# Replacements in an antibody Fv against Helicobacter ClpB

Target, the Helicobacter chaperone ClpB: MNYGLVMELQMIKVIFLEEQAKNAKRISQLDKAIRLCVSQEDAKGAKATRMEQAEYLKWDNLCNRMLMILNRKIRRLGEKDNG

Starting Fv, with each chain numbered sequentially: VH: QVQLPESGPRLVKPSETLSLTCSVSGESISSDDYSWTWIRQHPGKGLEWIGNIDDNGRTNYSPSLKTRLTISIDTSKNQFYLRLNSATAADTAVYYCARAGFDEVDEDFASFIMDVWGQGTTVTVSS VL: DIVMTQSPLSLPVTPGEPASISCRSSQSLLLDPNNNFLDWYLQKPGQSPQLLIYLAYSRASGVPDRFSGSGSGTYFTLKISRVEAEDVGVYYCMQTIQYPYTFGQGTKVEIK

Co-folded model of the target and the binder:
Amino acid sequence: MNYGLVMELQMIKVIFLEEQAKNAKRISQLDKAIRLCVSQEDAKGAKATRMEQAEYLKWDNLCNRMLMILNRKIRRLGEKDNG
Amino acid sequence: QVQLPESGPRLVKPSETLSLTCSVSGESISSDDYSWTWIRQHPGKGLEWIGNIDDNGRTNYSPSLKTRLTISIDTSKNQFYLRLNSATAADTAVYYCARAGFDEVDEDFASFIMDVWGQGTTVTVSS
Amino acid sequence: DIVMTQSPLSLPVTPGEPASISCRSSQSLLLDPNNNFLDWYLQKPGQSPQLLIYLAYSRASGVPDRFSGSGSGTYFTLKISRVEAEDVGVYYCMQTIQYPYTFGQGTKVEIK
């Protein structure tokens, strides 16, 4: 029963890990786009692109915290089984 | 109780690598509950978040330092590390390590706090 | 990066009187309607920073109830209802909504 719950939590972790990989790729792409705008002295384009990147940065921060919560829940379920 | 003493050379020459160790005592660094953070404070200035390493070994770095910065962890020694390449006088600061994690009664993932700090170690970058 | 701006930078106080420190962010720190990703720290003279307030309003363990936080979105206030001599030091706000986490410049509170 607790083993089944641990497996479900591990599967949820995979979803967040995949989201982090997508976020990392998108953040990197937008970082390159920002550098291009700056090199072209396109202040409006740089600002708009930074605003878009900020949403992915916030989502990435959320993913990090969700993964830590999931890790804590899995660990505490394992301690319960060992204790 | 949990303590996070920082250690490393107090004087670093320009262009060399600034290397610091945070030794975790009173708890295991591999508990999966925390991220391990470096923060610095420049002379007469405020605090600057440098980066962290989480329980999966994933790092997050301040963009201004990212190209020179490595944070790593050694669970067998219960330590985590800061390496900052190509040091300059601008890297002169007091360096702190800190533990960040969720409050025990936290039912909201937003409660991510730095609750334990080291005493700080001064590093001077000078020829 | 999210810029955090504190005011005032220096705050001389008389013990027993109230004190107020403001913090403004360049972006909203609300992720949902109820959670502001804003923390307050105190660095007493010669000490490491210590957490006072997290999520804008919540006092950390062991922090006296004379400390309270308020504000939302981009503007936040730390209040000390009756300043005591032990409250001197530099106060920092910090955002934790996105990396890199960033601090305000600090507000030095001292007895006049």

All structures, and all gains, losses and neutral effects, are computed rather than measured.

## Step 1

The light S28->Q variant is predicted to bind about as well as the starting design. Either side chain only grazes target K58, and the replacement is not kept.

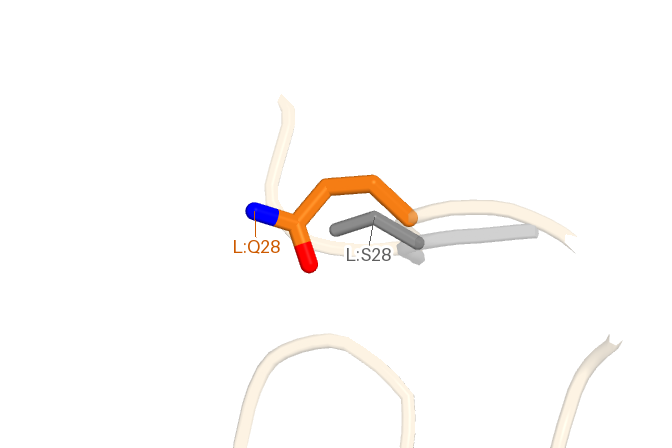
Light S28->Q, with the old side chain gray and the new one orange; target residues, blue in close-ups, are too distant to appear here. These views use one predicted model apiece and draw its polar contacts as dashes; some don't hold up in repeat predictions, and the text doesn't count them.

## Step 2

For heavy F102->L with heavy E107->D, the predicted verdict is neutral. In CDR-H3, leucine retains contact with target M68 and I69 and exchanges R65 for R72, suggesting that another hydrophobic residue can serve. Neither acid at heavy 107 engages the target steadily. The starting design remains the running best.

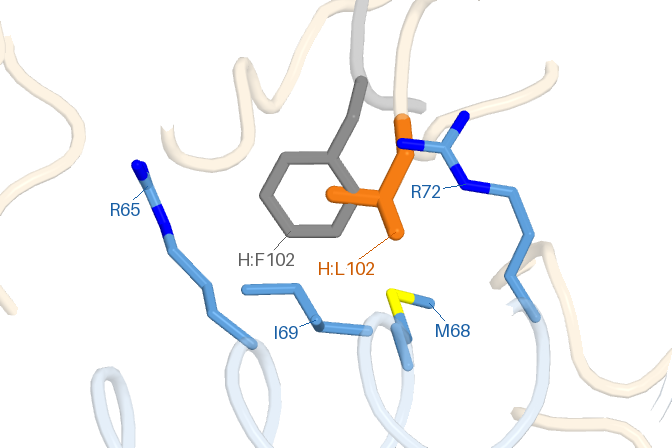
Heavy F102->L with target R65, M68, I69 and R72.

## Step 3

Consider heavy R58->Y, E107->D and F112->M, which together improve predicted binding. In CDR-H2, arginine hydrogen-bonds to target Q20 and N64, whereas tyrosine rests against Q20 and A24 and bonds to D60. Heavy D107 skims a largely basic patch, and heavy M112 preserves contact with target R65 and M68. This step cannot apportion credit, and all three replacements are carried forward.

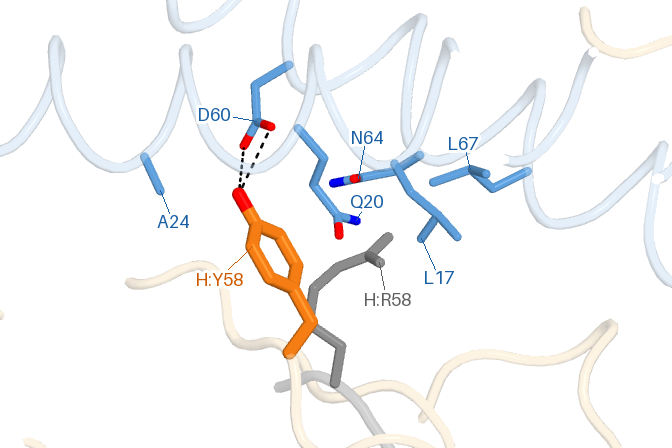
Heavy R58->Y with target L17, Q20, A24, D60, N64 and L67.

## Step 4

For heavy G101->L, predicted affinity falls relative to the running best. Glycine brushes target M68, but leucine finds no stable partner, and heavy Y58 loses its bond to target D60. CDR-H3 may need glycine's small size or flexibility here, and G101 stays.

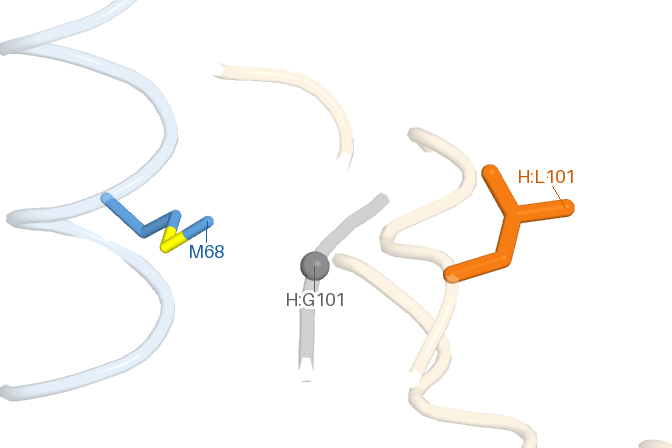
Heavy G101->L with target M68.

## Step 5

The computed effect of heavy Y58->R, heavy F102->L and light F37->L is strongly detrimental. Arginine gives up target A24 and D60, heavy L102 holds only target I69, and light L37 scarcely reaches target R65. Removing these aromatic rings probably thins the packing, and the set is discarded.

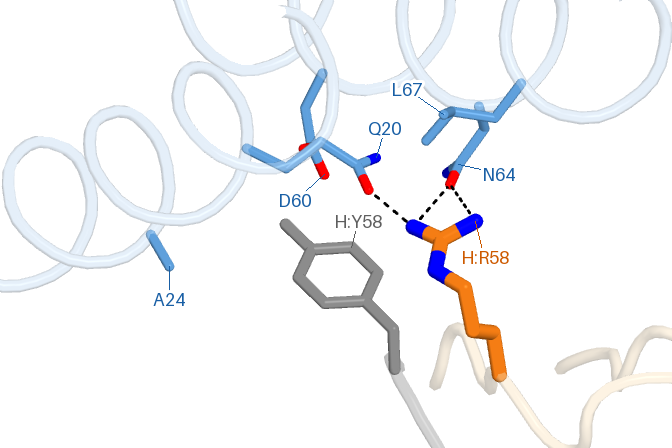
Heavy Y58->R with target Q20, A24, D60, N64 and L67.

## Step 6

Heavy N60->Y, heavy D107->E and light I97->L together register a predicted loss. Tyrosine trades hydrogen bonds to target D60 and N64 for packing and a bond to Q20, while heavy Y58 loses its bond to target D60, possibly through crowding. Light L97 preserves the existing contacts. Although heavy E107 gains salt bridges to target R72 and R76, the running best stands.

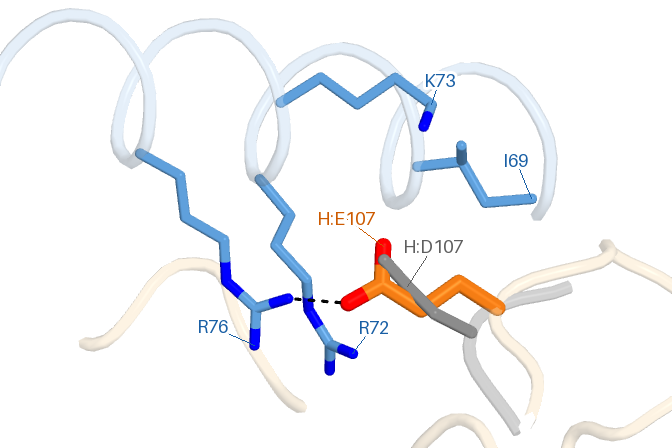
Heavy D107->E with target I69, R72, K73 and R76.

## Step 7

The heavy F102->E variant is predicted to bind far worse and is dropped. Phenylalanine lies against target R65, M68 and I69, whereas the variant cannot be placed reliably. Since leucine is tolerated in step 2, the likely problem is burying a charge against nonpolar side chains.

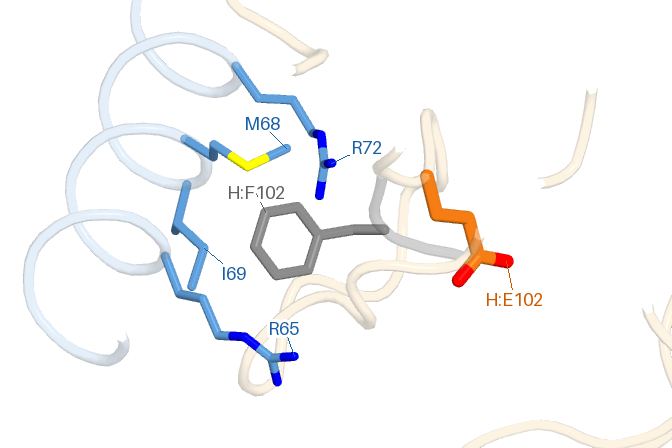
Heavy F102->E with target R65, M68, I69 and R72.

## Step 8

For heavy S35->A, D103->R and E104->R, the predicted verdict is strongly unfavorable, and none is kept. Beforehand, serine grazes target M68, aspartate grazes target R72 and glutamate pairs with target R76. No dependable complex emerges afterward, so repulsion between the new arginines and this basic surface is only an inference.

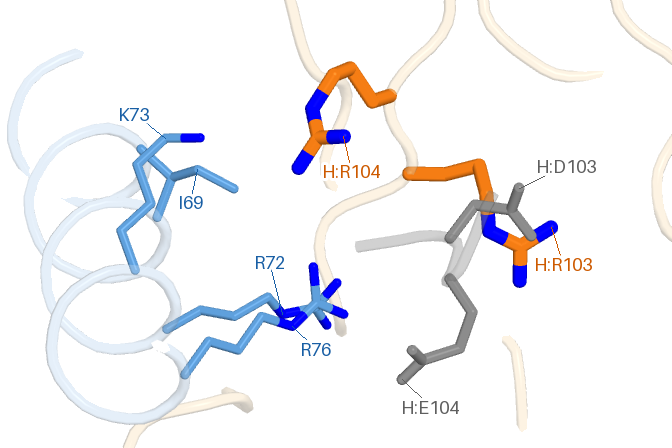
Heavy E104->R and D103->R, overlaid on the earlier pose, with target I69, R72, K73 and R76.

## Step 9

Consider heavy D33->W, F102->Y and E104->S, which greatly worsen modelled binding. Tryptophan lies along target R72 and R75 without the former salt bridge to R75, and serine forfeits the bridge to R76. Tyrosine shifts from target R65, M68 and I69 to R72. Lost charge pairing and lost hydrophobic contact may both contribute, and the set is rejected.

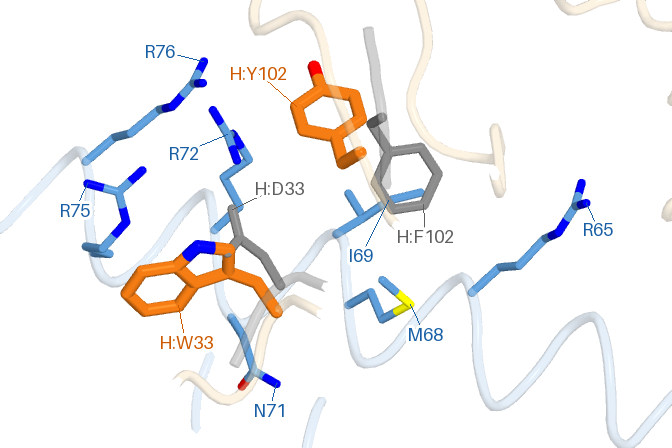
Heavy D33->W and F102->Y with target R65, M68, I69, N71, R72, R75 and R76.

## Step 10

With heavy Y34->W, light I97->R and light Y101->R, predicted affinity falls sharply, and the bound arrangement is uncertain. In the running best, which is retained, heavy Y34 skims target M68, light I97 meets target K58 and N61, and light Y101 bonds to target N61 and R65. The added arginines plausibly repel target K58 and R65.

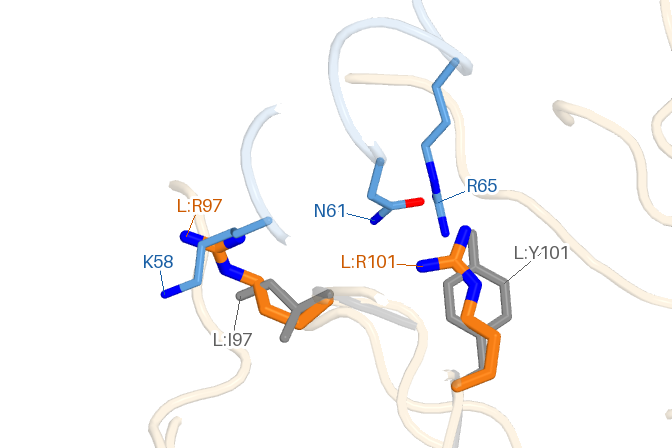
Light I97->R and Y101->R, overlaid on the earlier pose, with target K58, N61 and R65.

## Step 11

The computed effect of heavy D32->V, heavy E104->Q and light Y99->L is severely detrimental. The original acids engage target N71 and R76, respectively, while tyrosine covers target L57, D60 and N61 and bonds to N64. Losing charge and aromatic surface could matter, but no reliable structure shows how. None is adopted.

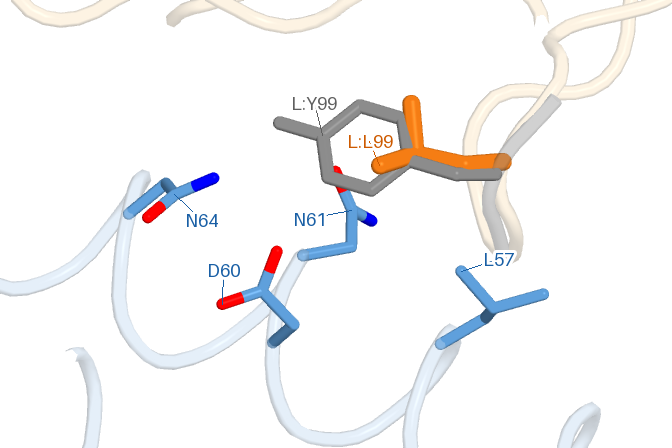
Light Y99->L with target L57, D60, N61 and N64.

## Step 12

Heavy E104->S alone registers a predicted loss. A salt bridge to target R76 gives way to a backbone hydrogen bond with target R72, and heavy F109 no longer rests against target R65. Negative charge appears useful here, and glutamate stays.

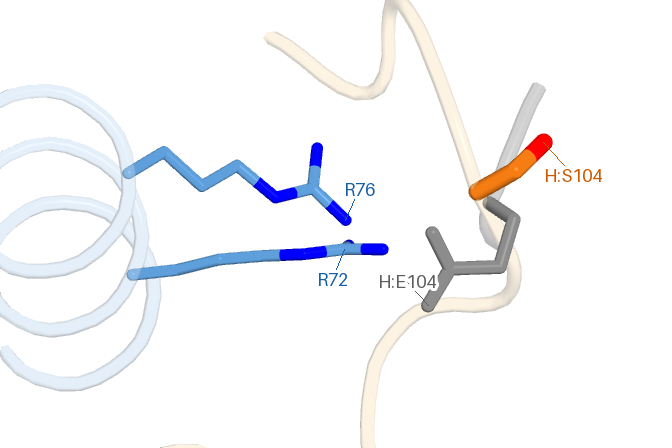
Heavy E104->S with target R72 and R76.

## Step 13

The variant combining heavy G101->K, light L31->F and light Y99->T is expected to bind far worse and is set aside. The original residues respectively brush target M68, contact L62 and span L57, D60, N61 and N64. Lysine may fit poorly and threonine may be too short, but without a trustworthy complex the cause is unresolved.

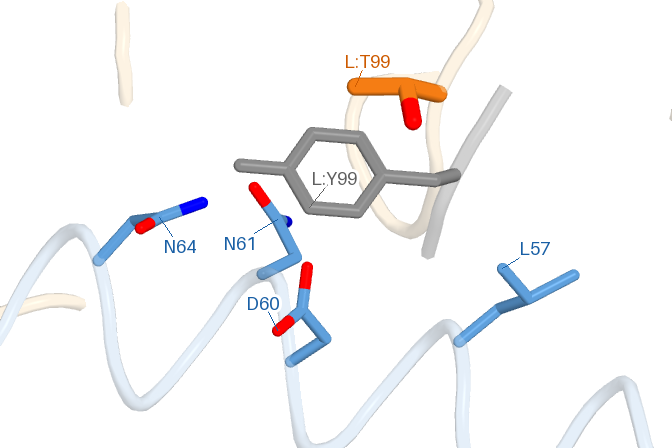
Light Y99->T with target L57, D60, N61 and N64.

## Step 14

For heavy Y58->R alone, the predicted verdict is strongly unfavorable. Arginine bonds to target Q20 but lacks the ring's packing against Q20 and A24 and its hydrogen bond to D60. This reversal isolates heavy Y58 as an important part of the step 3 gain, and tyrosine is retained.

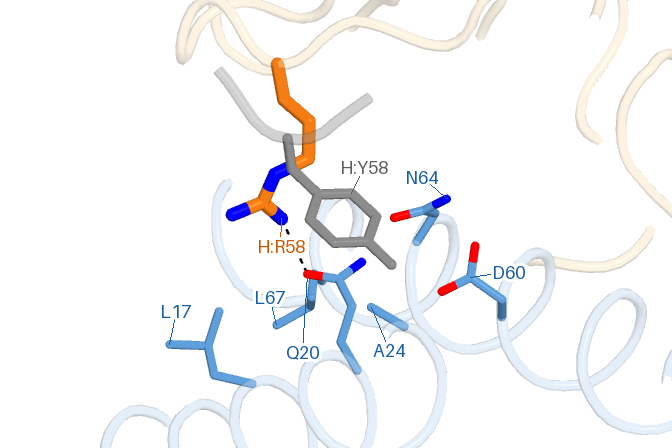
Heavy Y58->R with target L17, Q20, A24, D60, N64 and L67.

## Step 15

Consider heavy D107->Q and A110->M, which weaken predicted binding. Glutamine loses the aspartate's marginal contact with target I69, R72, K73 and R76. Methionine merely keeps a backbone bond to target R65, while neighboring heavy F109 loses its own. Either lost charge or added bulk may be responsible, and neither replacement is kept.

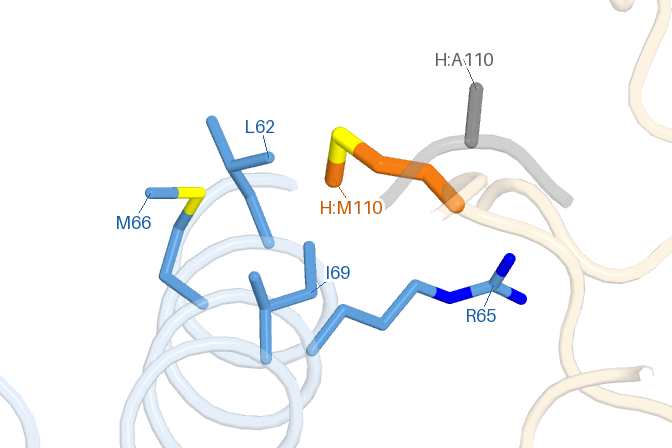
Heavy A110->M with target L62, R65, M66 and I69.

## Step 16

For heavy D54->F, predicted affinity rises relative to the running best. The CDR-H2 aspartate has no consistent target partner, whereas phenylalanine settles against target N64 and M68. The ring probably covers underused, partly nonpolar surface, and it is carried forward.

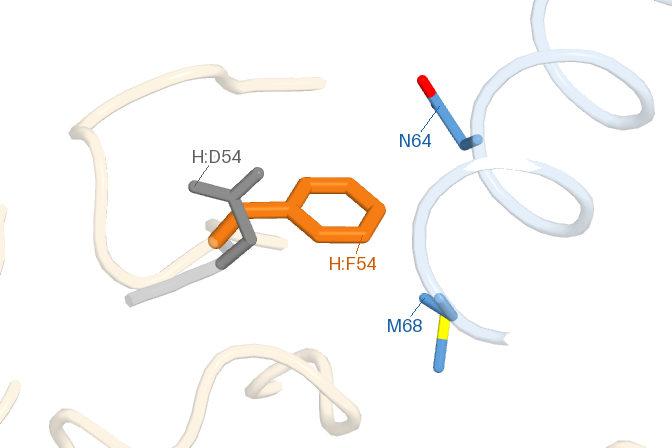
Heavy D54->F with target N64 and M68.

## Step 17

The computed effect of heavy N60->I with light I97->L is favorable, and both are kept. Heavy I60 surrenders hydrogen bonds to target D60 and N64 and only grazes L57 and D60, while light L97 maintains contact with target K58 and N61. These local contacts do not explain the gain. It may be indirect, as heavy D33 now pairs with target R72, heavy S35 meets target M68, and heavy N56 bonds to target Q20.

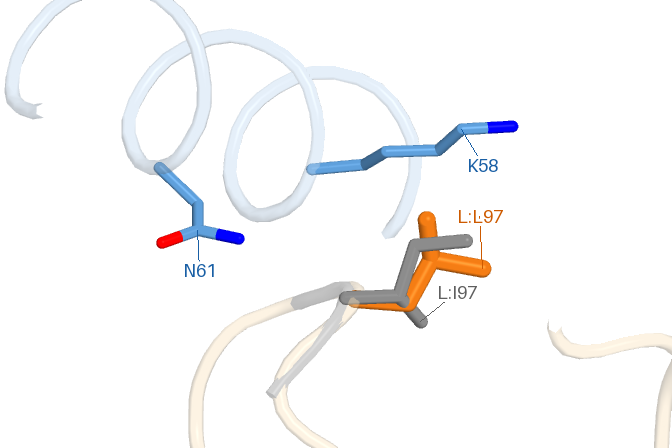
Light I97->L with target K58 and N61.

## Final design and target preferences

The overall best carries heavy D54->F, R58->Y, N60->I, E107->D and F112->M, plus light I97->L. It is predicted to bind far better than the start, with a confidently modelled interface.

Final sequence: VH: QVQLPESGPRLVKPSETLSLTCSVSGESISSDDYSWTWIRQHPGKGLEWIGNIFDNGYTIYSPSLKTRLTISIDTSKNQFYLRLNSATAADTAVYYCARAGFDEVDDDFASMIMDVWGQGTTVTVSS VL: DIVMTQSPLSLPVTPGEPASISCRSSQSLLLDPNNNFLDWYLQKPGQSPQLLIYLAYSRASGVPDRFSGSGSGTYFTLKISRVEAEDVGVYYCMQTLQYPYTFGQGTKVEIK

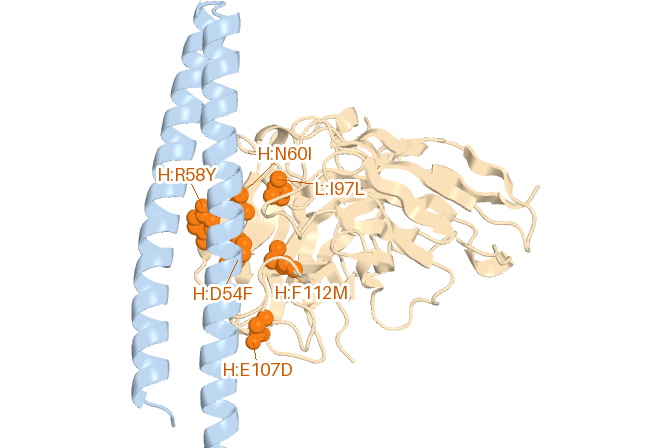
The final complex, with the target pale blue, the binder pale orange and side chains that differ from the start as orange spheres.

The predictions favor hydrophobic side chains over the helical surface spanning target L62 to I69, supplied by heavy F54, F102, F109 and M112 and light L31 and F37. Around target D60, N61 and N64, they favor tyrosines that combine packing with hydrogen bonding, at heavy 58 and light 99 and 101. Beside target R72, K73, R75 and R76, they favor acids: heavy D32, D33 and D107 form the final salt bridges, while heavy E104 ends with a backbone bond to target R76. Single replacements most directly support heavy F54, Y58, G101, F102 and E104.

The predictions disfavor arginine at heavy 58, bulk at heavy 101, an acid at heavy 102 and loss of the acid at heavy 104. Combined replacements also argue, less specifically, against shrinking light Y99 or adding positive charge to either CDR3 opposite this basic surface.